Student: The target is the ABM domain of a heme-degrading monooxygenase from Listeria monocytogenes serovar 1/2a.

Target sequence: VVVFEYIHLRDEEIPIFLQMYQRASLHFSETPGLQSTKLTKAMNMNKFLIISFWDSEVFFHDWKKSPLSKEITNIMRKNNTQSGFSHE

Starting antibody Fv: VH: QVQLQQWGAGLLKPSETLSLTCAVYGGSLSSSIWSWIRQPPGKGLEWIGEIFLGRFPNYNPSLKSRVTMSVDTSKNQFSLKVSSVTAADTAVYFCARYDFRIRSLSVWGKGTTVTVSS VL: QSVLTQPPSASGTPGQRVSISCSGSSSNIGSSDVWWYQQLPGTAPKLLIFENNQRPSGVPDRFSGSKSGTSASLAISGLRSEDEADYYCAAFDNSLKMIVFGTGTKVTVL

The predicted pose of the binder on its target:
């Protein structure tokens, strides 16, 4: 299963997000069912795309409930009302 | 401005558990990365580990089996435990704050000297 | 041990320029920003340079940093007696997943 997560950031939020994501990613190896993940940036926008590969949809939904996922989401939302995470 | 105050037992026997605490003033544990670093007498700095956002530890691989870091959110404090200490664990221990914006350890505690008797 | 390597010592007379090298690898300096600490005897390290070449408020402009490839350098121009200290580089290492420090350089003012 492939999941796309879209993130829109203001310029001042980008360095903080990148550092938070880098450090959070150190703990991704402990995430059940996560095969791989990749952070990408849209060239002409302050928009990022996380592409993640999961053994099944259930593992992704369990990740979304996890403390680490929730803290990443909450911290970004607290720092910017225009920023957020979404998926397809 | 963030300030750190640290304390703990300074003299240990081999096999005991080292326990140190760092109090954070002027900042929240949940908003940064909080670290422990040590420096043996006359030697360089060694990173021990960190707690990301007050919840997610990451440890130096060479120490990981003996190290535990924890937080007390109600007191805004974070702690280090090093089990099964030996003379090699004799050092000055520092707590420090990693600042996301400048991507470096910017604020340090004054240090706590820990001596493990031989 | 993927330690950032520095010369063990450096010296100069007042007013001279002293440079301290920091040699790393693609997993640390080659992929991460470098920062530097000054440590006076008996004290905690003090942040001297961050983001390769930026100075915190209160650090004199005679301290400067640079980075090229997998190496970094700290320069002290106009050396003063108060600059006598230990200096450490640091970076995040993406292979070890931890912060690594340089071996340290003792600067002596003659």
């Amino acid at each position: 299963v492939v999941v796309f997560e879209y993130i829109h950031l203001r310029d001042e939020e980008i360095p903080i997000f990148l550092q938070m994501y880098q450090r959070a990613s150190l703990h991704f190896s402990e995430t059940p069912g996560l095969q791989s993940t990749k952070l990408t940036k849209a060239m002409n926008m302050n928009k990022f795309l996380i592409i993640s590969f999961w053994d099944s949809e259930v593992f992704f939904h369990d990740w979304k409930k996890s403390p680490l996922s929730k803290e990443i989401t909450n911290i970004m939302r607290k720092n910017n009302t225009q920023s957020g995470f979404s998926h397809e | 401005q963030v300030q750190l105050q640290q304390w703990g037992a300074g003299l240990l026997k081999p096999s005991e558990t080292l326990s140190l605490t760092c109090a954070v003033y002027g900042g929240s544990l949940s908003s940064s990365i909080w670290s422990w670093i040590r420096q043996p007498p006359g030697k360089g700095l060694e990173w021990i580990g960190e707690i990301f956002l007050g919840r997610f530890p990451n440890y130096n691989p060479s120490l990981k089996s003996r190290v535990t870091m924890s937080v007390d959110t109600s007191k805004n404090q974070f702690s280090l435990k090093v089990s099964s200490v030996t003379a090699a664990d004799t050092a000055v221990y520092f707590c420090a704050r990693y600042d996301f914006r400048i991507r470096s350890l910017s604020v340090w505690g004054k240090g706590t000297t820990v001596t493990v008797s031989s | 041990q993927s330690v950032l390597t520095q010369p063990p010592s450096a010296s100069g007379t007042p007013g001279q320029r002293v440079s301290i090298s920091c040699s790393g690898s693609s997993s640390n300096i080659g992929s991460s920003d470098v920062w530097w600490y000054q440590q006076l005897p008996g004290t905690a390290p003090k942040l001297l340079i961050f983001e390769n070449n930026q100075r915190p408020s209160g650090v004199p402009d005679r301290f400067s940093g640079s980075k090229s490839g997998t190496s970094a350098s700290l320069a002290i121009s106009g050396l003063r007696s108060e600059d006598e200290a230990d200096y450490y580089c640091a970076a995040f290492d993406n292979s070890l997943k931890m912060i690594v420090f340089g071996t340290g350089t003792k600067v002596t003012v003659l």

Tutor: Every structure and outcome here comes from comparing computed predictions, not from measurement.

Student: Numbering each chain sequentially, we begin with heavy R101T and light I99V. Heavy R101 rests on target I16, and light I99 grazes target R23. Is this variant a poorer binder than the start?

Tutor: No, it is predicted to be equivalent, so the start remains the working design. Heavy T101 meets target P15 instead, and light V99 makes no lasting contact. One contact may simply replace another.

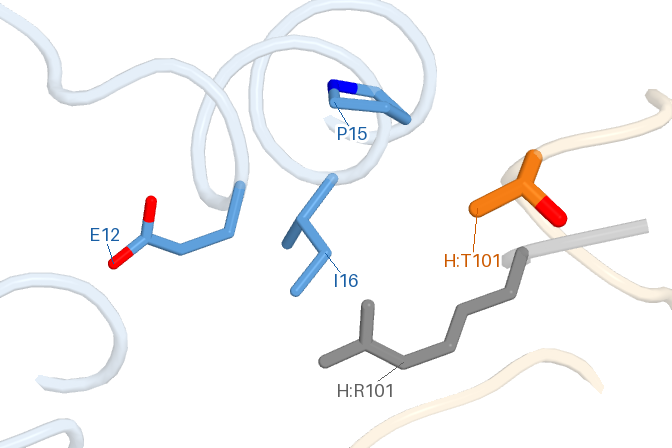
Heavy R101T near target E12, P15 and I16, with the old side chain gray, the new one orange and target residues blue. Only one of the repeated predictions is pictured each time, with dashes for its possible hydrogen bonds; the text counts only contacts that most of the models share.

Student: Next come heavy S30V and Y98Q. S30 has no stable contact, while Y98 lies against target Q19 and R23, hydrogen-bonding to Q19. Where does this variant land?

Tutor: On par with the working design in the predictions. Heavy Q98 hydrogen-bonds to target R23, perhaps offsetting the lost ring, and heavy V30 brushes target I75.

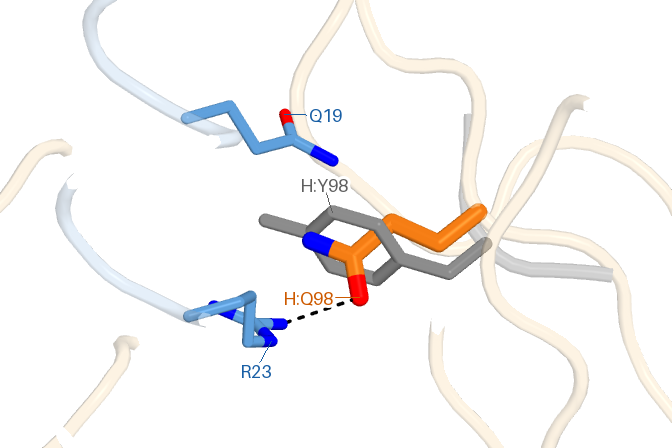
Heavy Y98Q with target Q19 and R23.

Student: Light Q54 has no target partner, and light N94 hydrogen-bonds to target Q22. Should Q54K with N94K be avoided?

Tutor: Not necessarily; the computed effect is neutral. Light K54 stays unengaged and K94 only skims target Q22, so that hydrogen bond seems dispensable.

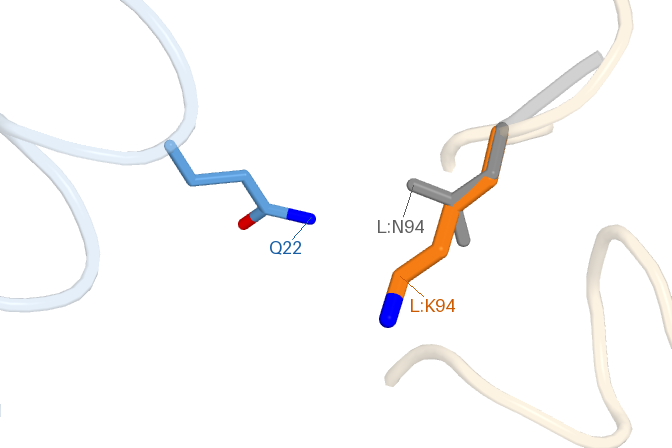
Light N94K with target Q22.

Student: Heavy P57N changes a proline grazing target H27, and light N94S again replaces the partner of target Q22. Is this a poorer binder?

Tutor: Yes, slightly poorer, as modelled. Light S94 loses contact, while heavy N57 still grazes target H27 and heavy N58 gains a hydrogen bond to it. Losing proline may loosen the loop, but the contacts don't settle the cause.

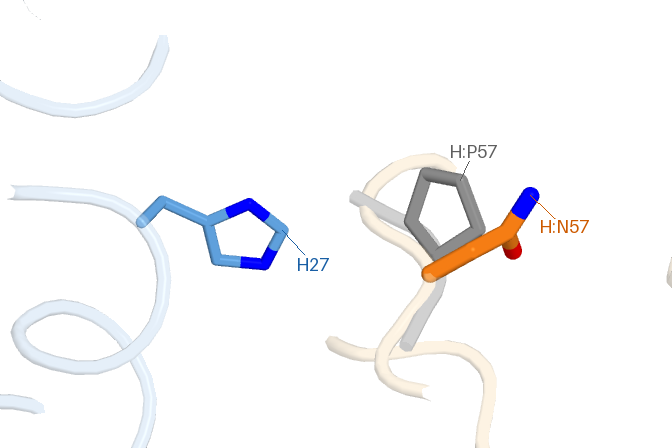
Heavy P57N with target H27.

Student: Heavy R101T returns with heavy I102P. R101 touches target I16, and I102 has no regular partner. Where does this pair land?

Tutor: Level, by prediction. Heavy T101 just reaches target I16, and heavy R103 picks up target P15. This stretch of CDR-H3 appears tolerant.

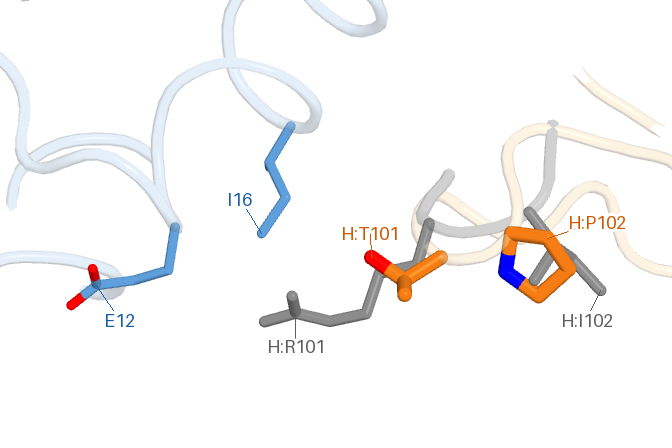
Heavy R101T and I102P with target E12 and I16.

Student: Heavy E50 forms a salt bridge with target R23, and heavy F56 sits against target H27, P67, L68 and E71. Should E50T with F56I be avoided?

Tutor: Yes, predicted binding drops sharply, and no reliable bound arrangement emerges. Losing either the charge pair or the broad aromatic surface could be responsible.

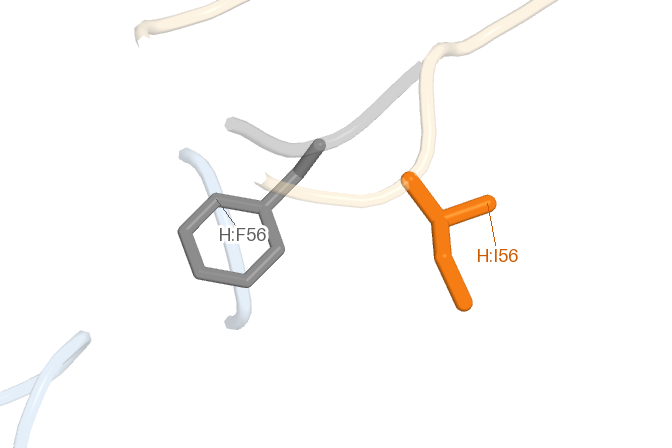
Heavy F56I, with the old binder overlaid on the new pose.

Student: What about heavy R55F and F100L? R55 makes a salt bridge with target E71, and F100 contacts target Q19 and M20. Is the variant a poorer binder?

Tutor: No, it is modelled as equivalent. Heavy F55 lies against target P67 and E71, and heavy L100 against target I16, Q19 and M20. Added packing may compensate for the salt bridge.

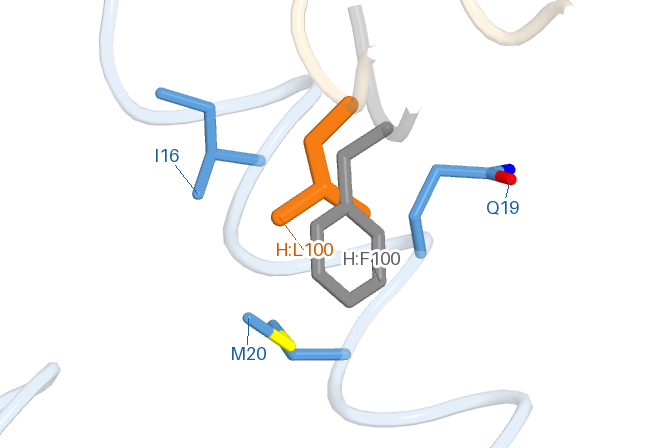
Heavy F100L with target I16, Q19 and M20.

Student: Now heavy I33Y joins light N94S. The isoleucine leans on target R23, and the asparagine bonds to target Q22. Where does this land?

Tutor: Below the working design in the predictions, with a pose too uncertain for reading contacts. Tyrosine may crowd target R23, although light N94S also appears in an earlier slight loss.

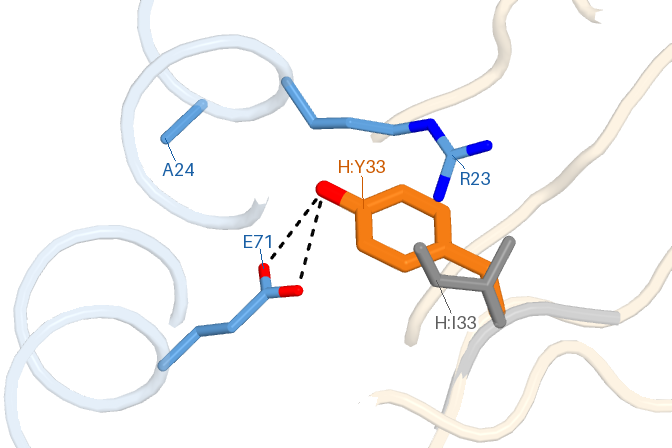
Heavy I33Y with target R23, A24 and E71, the old binder overlaid on the new pose.

Student: Heavy S30 is unengaged, and light K97 rests on target L26. Should heavy S30M with light K97L be avoided?

Tutor: Not necessarily; expected binding is similar. Light L97 keeps the contact, suggesting that target L26 mainly needs a hydrocarbon surface, which lysine's stem also supplies. Heavy M30 merely brushes target E71.

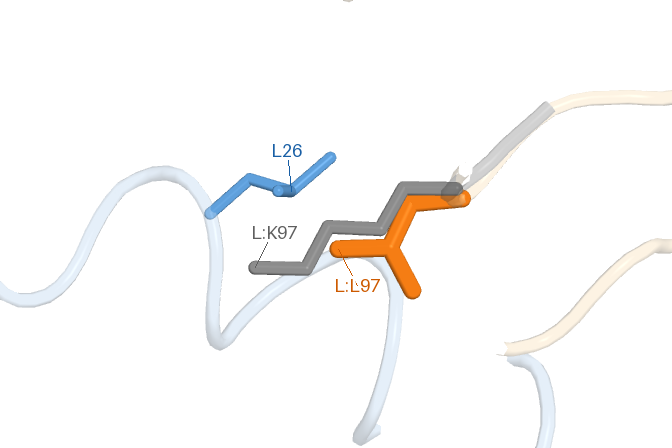
Light K97L with target L26, the old binder overlaid on the new pose.

Student: Heavy I33L and R103K alter residues touching target R23 and Q19, respectively. Is this a poorer binder?

Tutor: No, an equivalent one by prediction. Both keep their partners, as seems reasonable for substitutions that preserve hydrophobic bulk and positive charge.

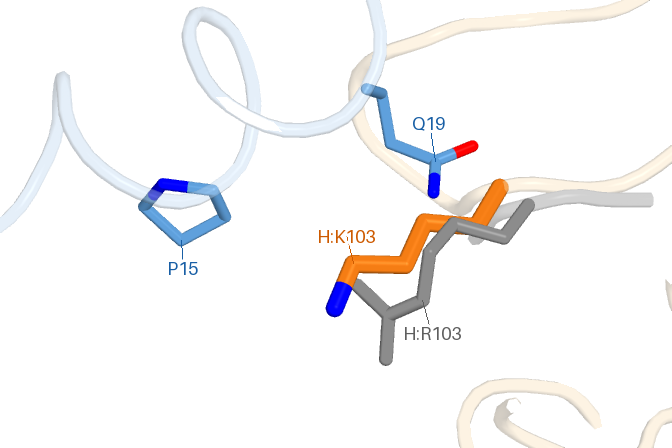
Heavy R103K with target P15 and Q19.

Student: Heavy E50W replaces the salt-bridge partner of target R23, alongside light K97L at the contact with target L26. Where does this variant land?

Tutor: Far below the working design in modelled binding, with no dependable pose. Since light K97L is tolerated in an earlier round, suspicion falls on heavy E50W, which removes the negative charge and adds a bulky ring.

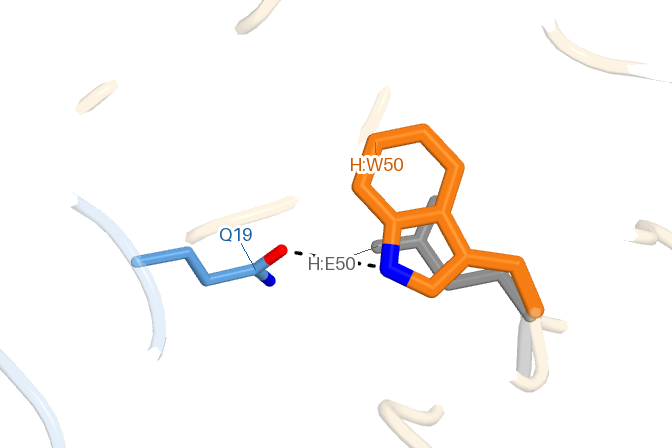
Heavy E50W with target Q19, the old binder overlaid on the new pose.

Student: Heavy S30F and light K97M revisit the unengaged serine and the lysine on target L26. Should they be avoided?

Tutor: Not necessarily; they are predicted to be neutral, so the start is still the working design. Heavy F30 finds no partner, while light M97 touches target Q22 and L26. Again, a long nonpolar chain seems sufficient there.

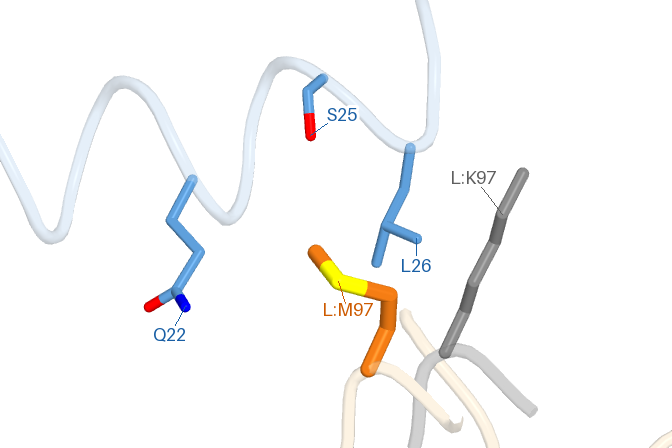
Light K97M with target Q22, S25 and L26.

Student: Next are heavy Y98F and R103Q. Y98 touches target R23 and hydrogen-bonds to target Q19, which heavy R103 also contacts. Is this a poorer binder?

Tutor: No, it is predicted to be slightly better and becomes the working design. Heavy F98 stays against target Q19, while heavy Q103 contacts target P15 and Q19 and hydrogen-bonds to the latter. The amide may take over from the lost hydroxyl, but neither substitution is tested alone.

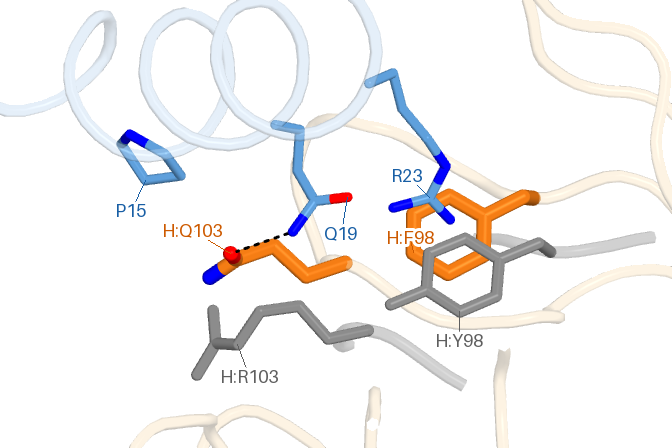
Heavy Y98F and R103Q with target P15, Q19 and R23.

Student: Heavy I33A shortens the side chain on target R23, and heavy Q103R reverts the glutamine contacting target P15 and Q19. Where does that land?

Tutor: Above the working design in computed binding, so both carry forward. Heavy A33 now only grazes target R23, and heavy R103 only grazes target Q19, so the contacts don't explain the gain. Extra room around target R23 is one possibility, consistent with leucine being tolerated at heavy 33 and the tyrosine variant faring worse.

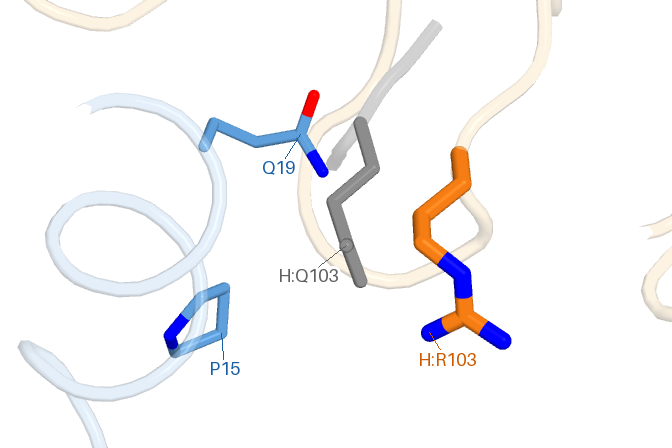
Heavy Q103R with target P15 and Q19.

Student: In this design, heavy R101 rests on target P15, and light N94 hardly reaches target Q22. Should heavy R101S with light N94Y be avoided?

Tutor: No, the pair boosts predicted binding and is kept. Heavy S101 retains target P15, and light Y94 spreads across target Q22 and L26, while light F92 leaves Q22. The ring plausibly covers surface that asparagine, lysine and serine do not, though heavy R101S may contribute too.

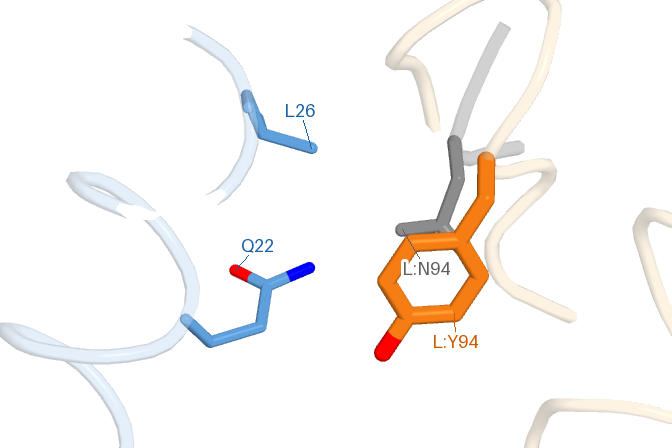
Light N94Y with target Q22 and L26.

Student: Heavy F52 now contacts target Q19, M20, R23 and L68, and heavy F56 contacts target P67, L68 and E71. Is the variant with F52D and F56K a poorer binder?

Tutor: Yes, far poorer by prediction, so it is dropped. Its placement on the target is uncertain. Charged side chains probably cannot replace rings against nonpolar target M20 and L68, where shedding water would be costly.

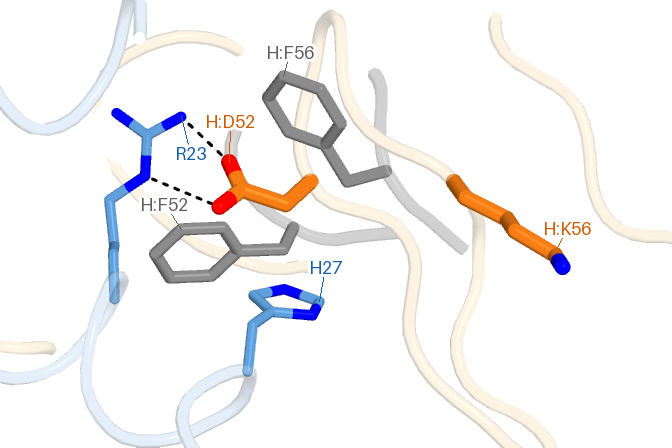
Heavy F52D and F56K with target R23 and H27, the old binder overlaid on the new pose.

Student: Which design comes out best overall?

Tutor: The one carrying heavy I33A, Y98F and R101S with light N94Y. It is predicted to bind far better than the start, with moderate confidence in the modelled interface.

Its sequence: VH: QVQLQQWGAGLLKPSETLSLTCAVYGGSLSSSAWSWIRQPPGKGLEWIGEIFLGRFPNYNPSLKSRVTMSVDTSKNQFSLKVSSVTAADTAVYFCARFDFSIRSLSVWGKGTTVTVSS VL: QSVLTQPPSASGTPGQRVSISCSGSSSNIGSSDVWWYQQLPGTAPKLLIFENNQRPSGVPDRFSGSKSGTSASLAISGLRSEDEADYYCAAFDYSLKMIVFGTGTKVTVL

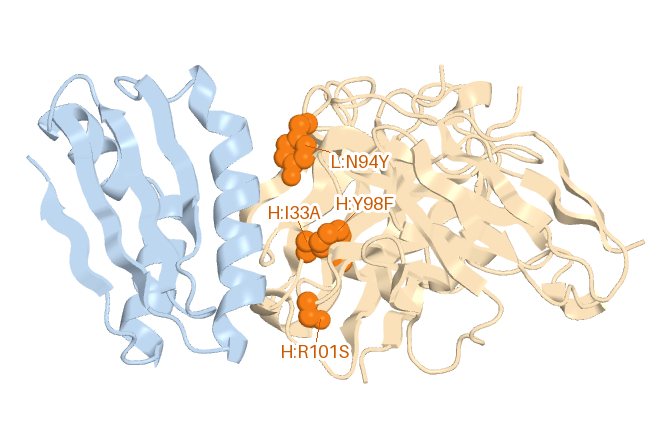
The final complex, with the target pale blue, the binder pale orange and side chains that differ from the start as orange spheres.

Student: What does this target want from a binder?

Tutor: The predictions favor nonpolar coverage of its helices, supported by complementary charges. The core appears to be acidic heavy E50, paired with target R23, and aromatic heavy F52 and F56, which together cover target M20, P67 and L68. Hydrophobic heavy L53 and F100 extend that surface to target I16.

On the light chain, they favor the rings of F92 and Y94 against target L26. Light K97 and heavy R55 form salt bridges with target E30 and E71 in the final model, though both positions accept nonpolar replacements in the starting design. Small residues at heavy 33 and 101 and phenylalanine at heavy 98 accompany the gains.

The predictions argue against replacing heavy E50, putting charges at heavy 52 and 56 together, or placing a large ring at heavy 33. Because the substitutions come in pairs, each single-position preference remains an inference.